User: Which surface of acyl-CoA binding domain containing 7, from Nothobranchius furzeri, does this 74-residue minibinder cover?
Target sequence: LTETQFLMINLIIIIRIKNNKLCIFWKPTNEELLTLYGLYKQVLVGDVNTERPTVDPTGKAKWDAWQSRKGMSKDDAMATYITEANGIISKYGM
Starting binder: SNADPELAEEIADGSERIVRKEATPPELARAGDLAVEFFERAADGEPDEERRRALRQDARDLRAFVDRILRERQ

Here is the predicted structure of the unmutated complex.
């Protein structure tokens, strides 16, 4: 089920990031992390509902990643998140 | 070349919010079982002892994490 896969992937991500201090095998790029950020914001919140930050470069990048997903349904964002996350997980080991 | 630690932590925080607030206990339990299996299968196929040991620790940490959330939601 899509919901189960979504939850499973989020659990995997939590553990990989929390343990990444000692794990050299999982190092997603900032672009890959921003892709996941935008998609999960679209899943949880929906369309961007804030103004673009004017001063914080990281905040601008996060907002841009979220804004780029405007109009995606929750189901489509979830499916895309699963696809992108699986690609990142596979690319960096396992 | 490598991930921004603060952005990585942001992703982990979002993922944690999802599993804590958006999943029913049965869904979380099922997803937890599958995620533990994922790490155990990865460990089974990993020829390097240090990598294999880390993957088995990931499985143990994941099981503990899910069990803690399920207890908190009692």
């Amino acid at each position: 089920l899509t919901e189960t896969q979504f939850l499973m992937i989020n659990l995997i991500i939590i553990i990989r990031i929390k343990n990444n201090k000692l794990c050299i095998f999982w190092k997603p790029t900032n672009e890959e992390l921003l892709t996941l950020y935008g998609l999960y914001k679209q899943v949880l919140v929906g369309d961007v509902n804030t103004e673009r930050p004017t001063v914080d470069p990281t905040g601008k990048a996060k907002w841009d990643a979220w804004q780029s997903r405007k109009g995606m349904s929750k189901d489509d964002a979830m499916a895309t998140y699963i696809t992108e996350a699986n690609g990142i997980i596979s690319k960096y080991g396992m | 070349s490598n991930a921004d630690p603060e952005l990585a932590e942001e992703i982990a925080d979002g993922s944690e919010r999802i599993v804590r607030k958006e999943a029913t206990p049965p869904e979380l339990a099922r997803a937890g079982d599958l995620a533990v299996e994922f790490f155990e299968r990865a460990a089974d196929g990993e020829p390097d002892e240090e990598r294999r040991r880390a993957l088995r620790q990931d499985a143990r940490d994941l099981r503990a994490f899910v069990d803690r959330i399920l207890r908190e939601r009692q």

Reply: It covers a largely hydrophobic helical stretch near the start of the target sequence, including L7, L11, I14 and I15. The binder's first helix also reaches the target's L33, Y37, Y40 and L44, while its second and third helices extend toward M94 and F25. Every structure and outcome here is a computed prediction, with no laboratory measurement behind it.

User: How does a candidate with the binder swaps S15A and E22Y rank against the start?

Reply: It appears stronger in the prediction and becomes the working design. In the first helix, alanine 15 gives up serine's hydrogen bond to the target's N10 but stays against N10 and I14. Tyrosine 22 keeps glutamate's contact with the target's L44, adds V43 and K74, and hydrogen-bonds to the V43 backbone. Both plausibly suit these greasy surroundings, though neither can take the credit alone.

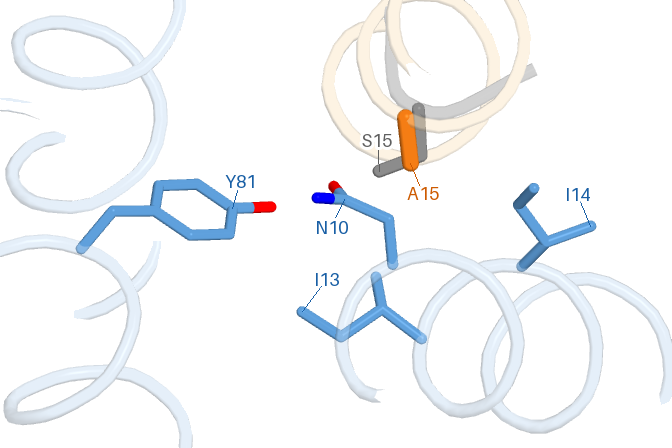
S15A is shown near N10, I13, I14 and Y81, with the old side chain gray, the new one orange and target residues blue. Here and below, any dashes link polar atoms that lie close in one sampled model; a bond that most other predictions lack is treated as absent in the text.

User: Could Y22R weaken the interaction with the target?

Reply: Unlikely; predicted binding stays similar. Arginine leaves the target's V43, L44 and K74, instead forming a salt bridge with E3 and resting against F6. One set of contacts may compensate for the other. The working design keeps tyrosine.

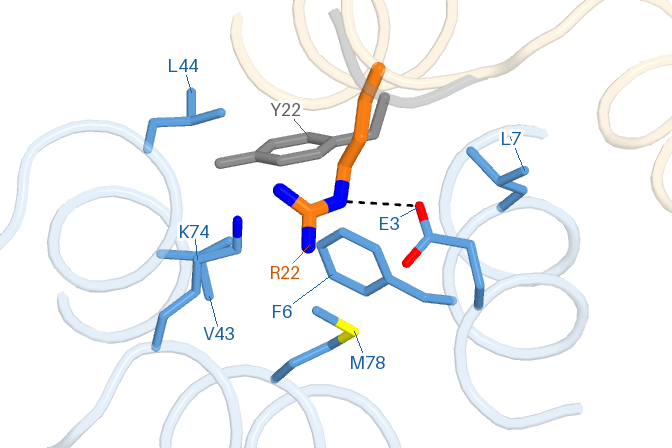
Y22R is shown with the target's E3, F6, V43, L44 and K74.

User: Should A23L be considered a gain-of-binding swap?

Reply: No, it is predicted to lose binding. Alanine, in the loop after the binder's first helix, already touches the target's L7, and leucine finds no additional partner. The extra bulk may fit this turn poorly, although the contacts alone don't explain the loss.

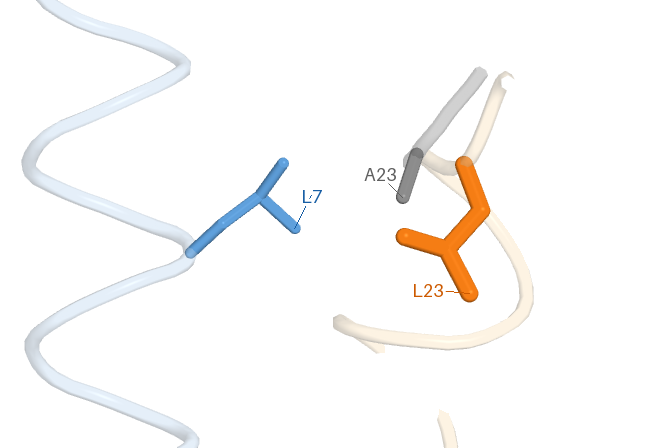
A23L is shown beside the target's L7.

User: Is binding lower or higher after A15I with L62V?

Reply: Lower, by prediction. Isoleucine 15 adds the target's Y40 to N10 and I14, while valine 62, in the third helix, keeps I15 but loses L11. The binder's E10 also loses its hold on the target's Y37 and Y40, and its I11 leaves L36. Isoleucine may push the first helix out of place, but the two effects aren't separated.

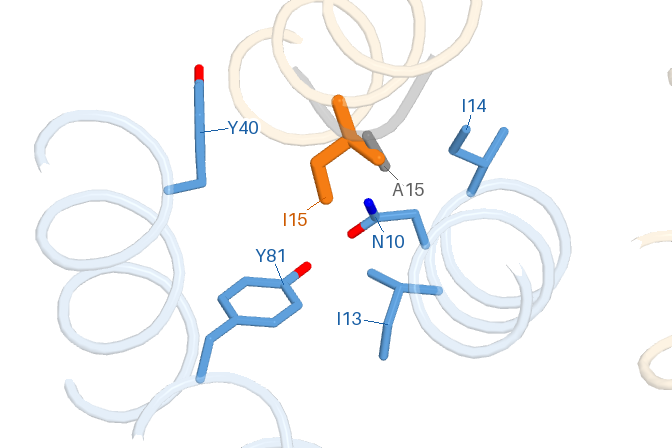
A15I is shown among the target's N10, I13, I14 and Y40.

User: Which binds more strongly, the L34I candidate or the working design?

Reply: Neither; they look equivalent in the prediction. Both side chains meet the target's M8 from the second helix, so this hydrophobic contact seems indifferent to where the chain branches. Leucine stays.

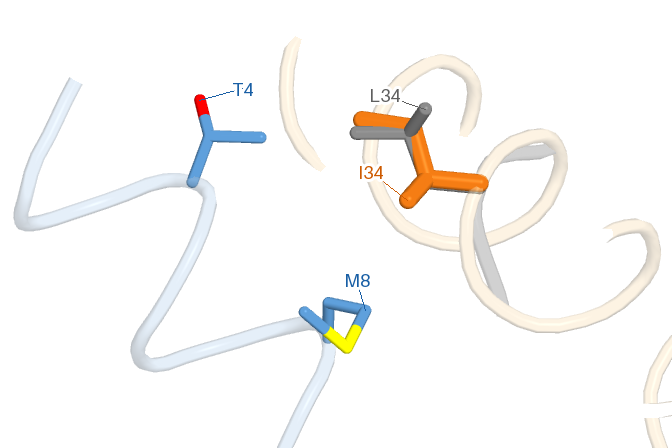
L34I is shown with the target's T4 and M8.

User: Might I18G weaken the interaction?

Reply: Yes, it likely does. Isoleucine in the first helix lies against the target's F6, N10, Y40 and L44, whereas glycine only grazes that area. Removing the side chain probably leaves a hydrophobic hollow unfilled, and glycine may loosen the helix too.

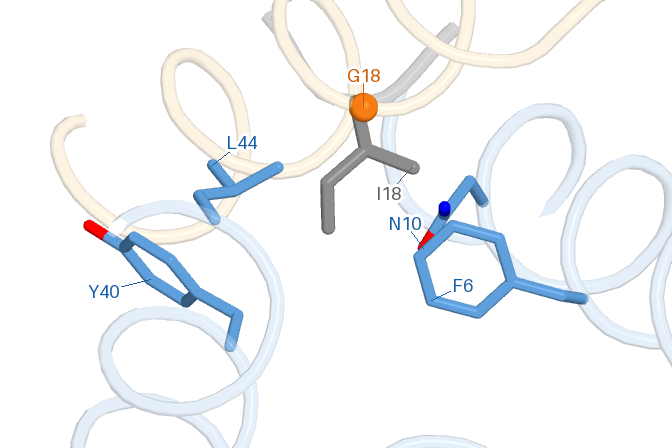
I18G is shown among the target's F6, N10, Y40 and L44.

User: Does E10Q with L28R count as a gain in binding?

Reply: No, the pair is predicted to lose binding. Glutamine 10 trades the salt bridge with the target's K62 for a hydrogen bond and leaves Y37, while keeping a backbone hydrogen bond to Y40. In the second helix, leucine 28 rested on the target's L11, which arginine hardly reaches. The lost charge pairing, the lost hydrophobic contact or both could be responsible.

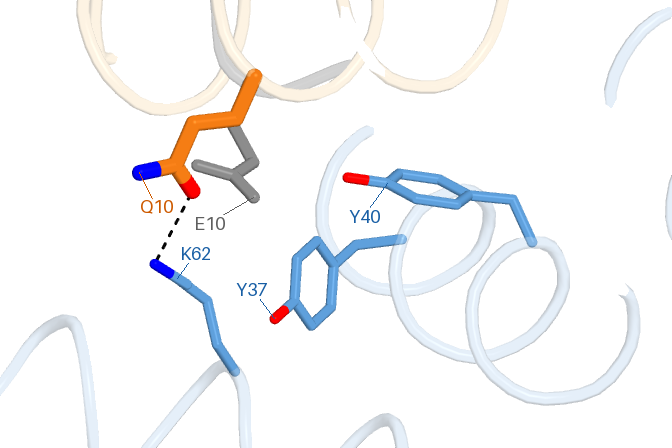
E10Q is shown with the target's Y37, Y40 and K62.

User: Does binding go down or up with L7I and I18S?

Reply: Down, in the prediction. Isoleucine at binder position 7 keeps the target's L33 and L34 but exchanges N30 and K62 for T58. Serine 18 retains only L44, losing F6, N10 and Y40. That echoes the glycine candidate and suggests position 18 needs hydrophobic bulk, though L7I may contribute.

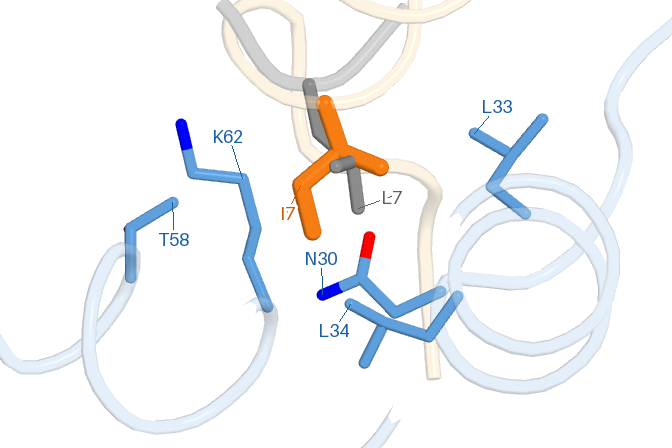
L7I is shown with the target's N30, L33, L34, T58 and K62.

User: Where does A54S rank against the working design?

Reply: Their predicted binding is about equal. Alanine in the third helix touches the target's F25, while serine just brushes N20, and the binder's L55 picks up the target's M94. The F25 contact at this position seems dispensable. Alanine stays.

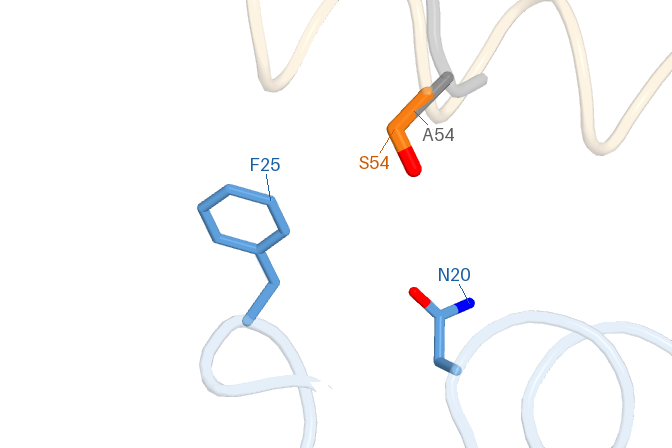
A54S is shown near the target's N20 and F25.

User: Could V19Y with A54E weaken binding?

Reply: Yes, the predicted loss is large. Tyrosine 19 keeps valine's contact with the target's L11, adds L7, and hydrogen-bonds to N10 and the L7 backbone. Glutamate 54 leaves F25 and scarcely meets K21. Meanwhile the binder's E10, I11 and A15 lose links to the target's Y40, L36 and N10, respectively. The large ring may unseat the first helix despite its new bonds, but glutamate's share is unknown.

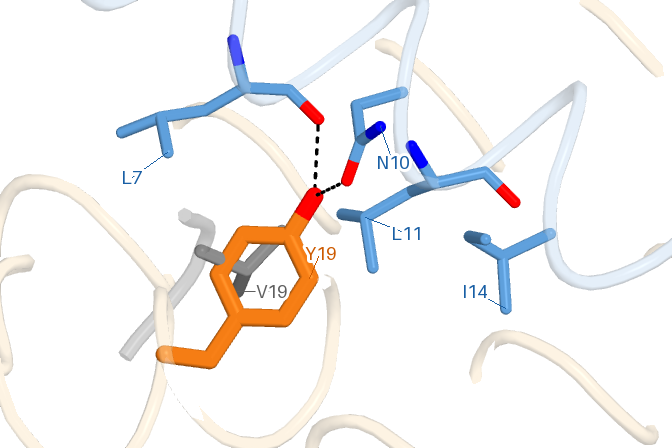
V19Y is shown among the target's L7, N10, L11 and I14.

User: Is A15F a gain-of-binding swap?

Reply: No, predicted binding falls. Phenylalanine keeps the target's I14 and reaches I13, L36 and Y40, but leaves N10. The binder's L7 loses the target's L33, and its E10 loses Y37 and the backbone bond to Y40. As with isoleucine, bulk here seems to come at the expense of contacts along the helix.

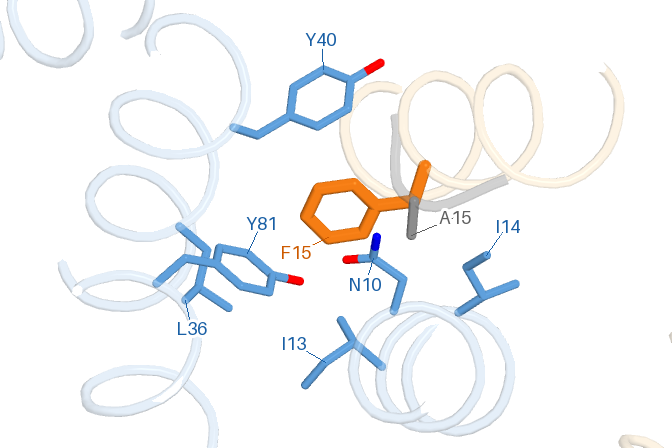
A15F is shown with the target's N10, I13, I14, L36 and Y40.

User: Is binding lower or higher after F38Y?

Reply: Neither; it is predicted to be essentially the same. The second-helix ring still meets the target's I12 and I89 and gains a hydrogen bond to R16, but leaves M94. The binder's F39 also loses M94, and its D58 loses the salt bridge to R16. Gains and losses may cancel, and phenylalanine stays.

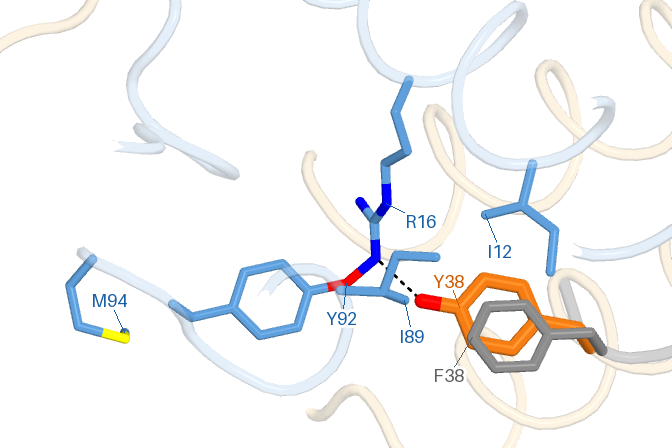
F38Y is shown with the target's I12, R16, I89 and M94.

User: How does F38A with L62V compare with the working design?

Reply: They look equivalent in the prediction, so neither swap is kept. Alanine 38 loses the target's I12 and I89 but holds M94, which the binder's L55 now touches too. Valine 62 keeps both L11 and I15 of the target this time. The ring at 38 appears less important than its contacts suggest, and valine is tolerated in this pairing.

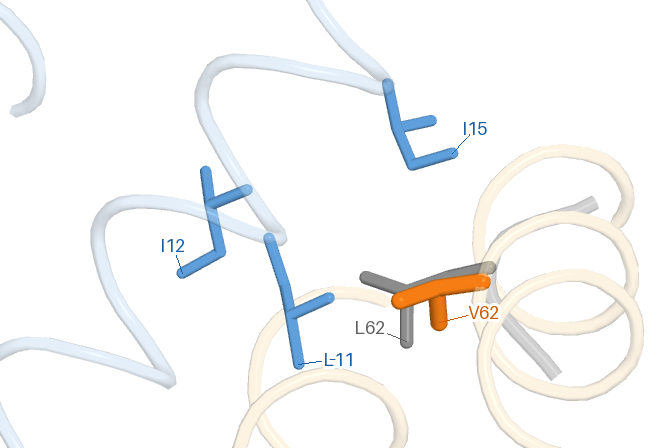
L62V is shown with the target's L11, I12 and I15.

User: Could R30K weaken the interaction?

Reply: Probably not; predicted binding is similar. Lysine in the second helix still touches the target's T4 but lacks arginine's hydrogen bond to it, while the binder's Y22 gains one to the target's K74. Either long, positive side chain seems adequate, and arginine remains.

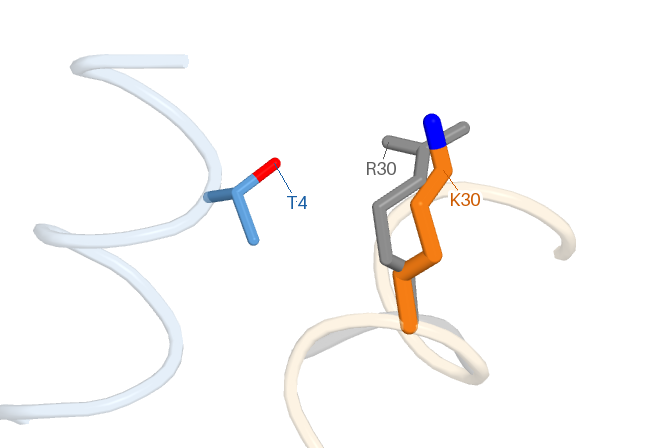
R30K is shown beside the target's T4.

User: Should A31R be considered a gain in binding?

Reply: No, it is expected to lose binding. Alanine in the second helix nestles against the target's L7 and M8, whereas arginine meets T4 and L7. The binder's R30 loses T4, its V66 loses L11, and its Y22 loses the bond to V43. A long, charged side chain probably disturbs this close hydrophobic fit.

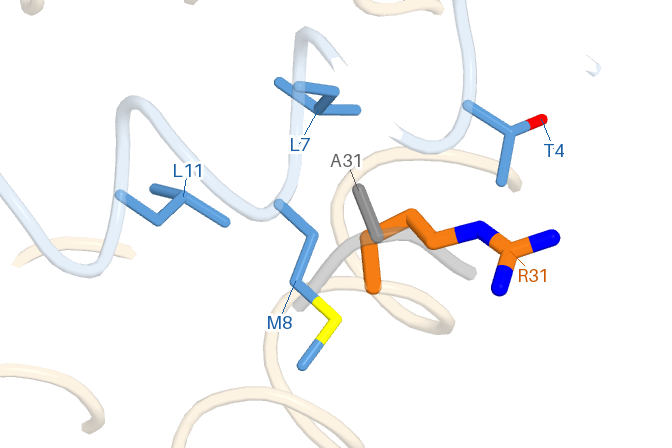
A31R is shown among the target's T4, L7, M8 and L11.

User: Is binding lower or higher with L7A and L55F?

Reply: Much lower, by prediction. The binder's L7 spans the target's N30, L33, L34 and K62, and alanine retains only L33. In the third helix, position 55 goes from skimming the target's R16 to touching M94. Losing leucine's broad contact is a plausible cause, though neither swap appears alone.

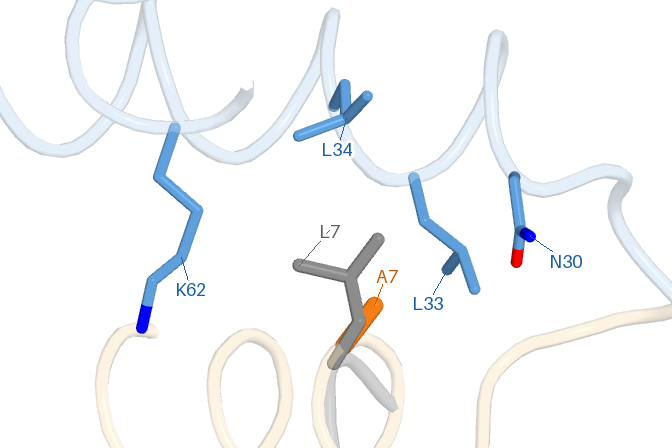
L7A is shown with the target's N30, L33, L34 and K62.

User: Which ranks higher, A15S with L62V or the working design?

Reply: The working design is predicted to bind more strongly. Serine restores the hydrogen bond to the target's N10, and valine keeps L11 and I15, but the binder's Y22 loses its bond to V43. Since L62V was tolerated alongside F38A, suspicion falls on serine, whose hydroxyl may not repay the cost of shedding water here.

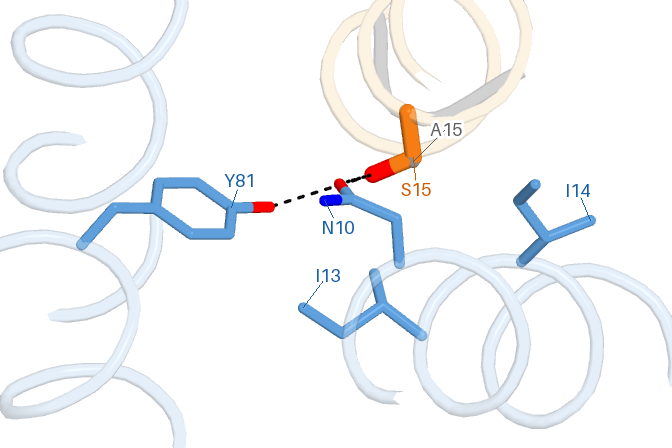
A15S is shown with the target's N10, I13, I14 and Y81.

User: Might L62F weaken the interaction?

Reply: Yes, the prediction shows a large drop. Phenylalanine keeps the target's L11 and I15 and adds I12, while the binder's F39 loses I15. The ring may crowd a space that leucine already fills, though the contacts don't fully account for so large an effect.

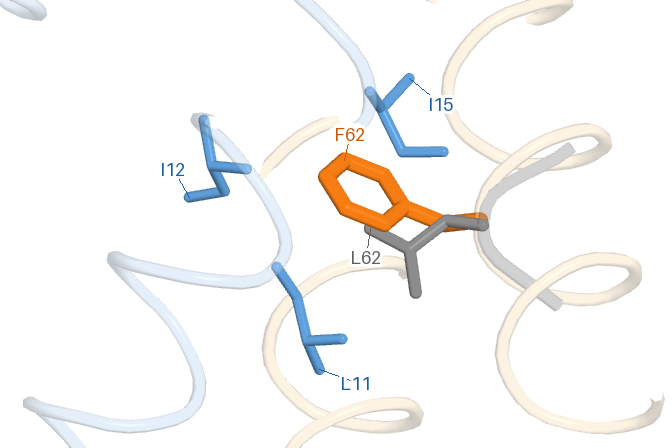
L62F is shown with the target's L11, I12 and I15.

User: Is A23G a gain-of-binding swap?

Reply: Yes, it is predicted to gain binding and becomes the working design. Glycine makes only faint contact with the target's L7, which alanine touched. The binder's E27 gains a hydrogen bond to the target's T4, while its Y22 loses the one to V43. With leucine worse and glycine better, this loop seems to benefit from less bulk or more backbone freedom.

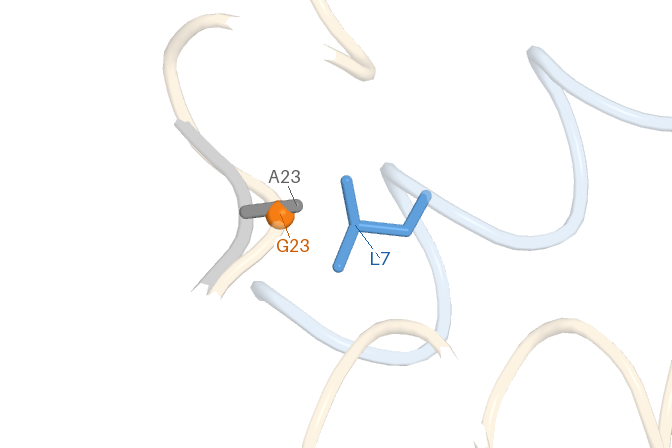
A23G is shown beside the target's L7.

User: Which design comes out best overall?

Reply: The one carrying S15A, E22Y and A23G. It is predicted to bind far better than the start, with a confidently modelled interface.
Final binder: SNADPELAEEIADGAERIVRKYGTPPELARAGDLAVEFFERAADGEPDEERRRALRQDARDLRAFVDRILRERQ

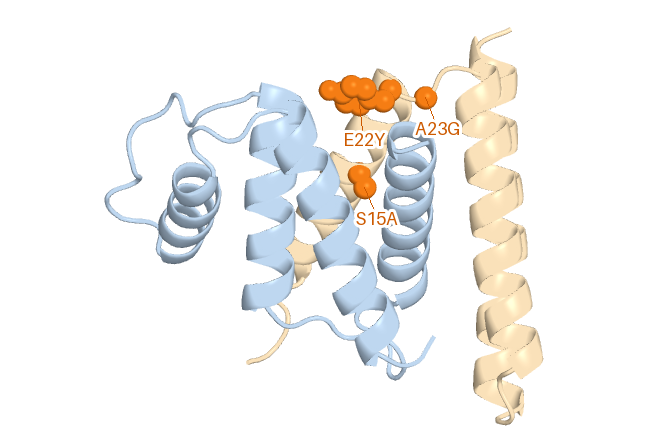
The whole final complex is shown with the target pale blue, the binder pale orange and side chains that differ from the start as orange spheres.

User: What does this target want from a binder?

Reply: The predictions favor hydrophobic side chains of well-matched size. On the binder's first helix, I18 covers the target's F6 and L44, L7 meets L33 and L34, and I11 lies among I17, L36, Y37 and Y40, though I11 is never varied. Binder L28, L62, F65 and V66 surround the target's L11, with an aliphatic side chain preferred at 62. Binder E10 and D58 pair with the target's K62 and R16, although neither salt bridge is shown to be essential.

Small residues are favored at the apparent tight spots: alanine at binder positions 15 and 31, and glycine at 23. Tyrosine and arginine do similarly at 22, and positions 30, 34, 38 and 54 tolerate the swaps tried.

The predictions argue against stripping the side chain at 18, adding bulk at 15, 23 or 31, or placing phenylalanine at 62. Paired swaps also cast doubt on shrinking 7, enlarging 19, putting serine at 15 and charging 28. An added contact or hydrogen bond is no assurance of better predicted binding, especially when neighboring contacts are lost.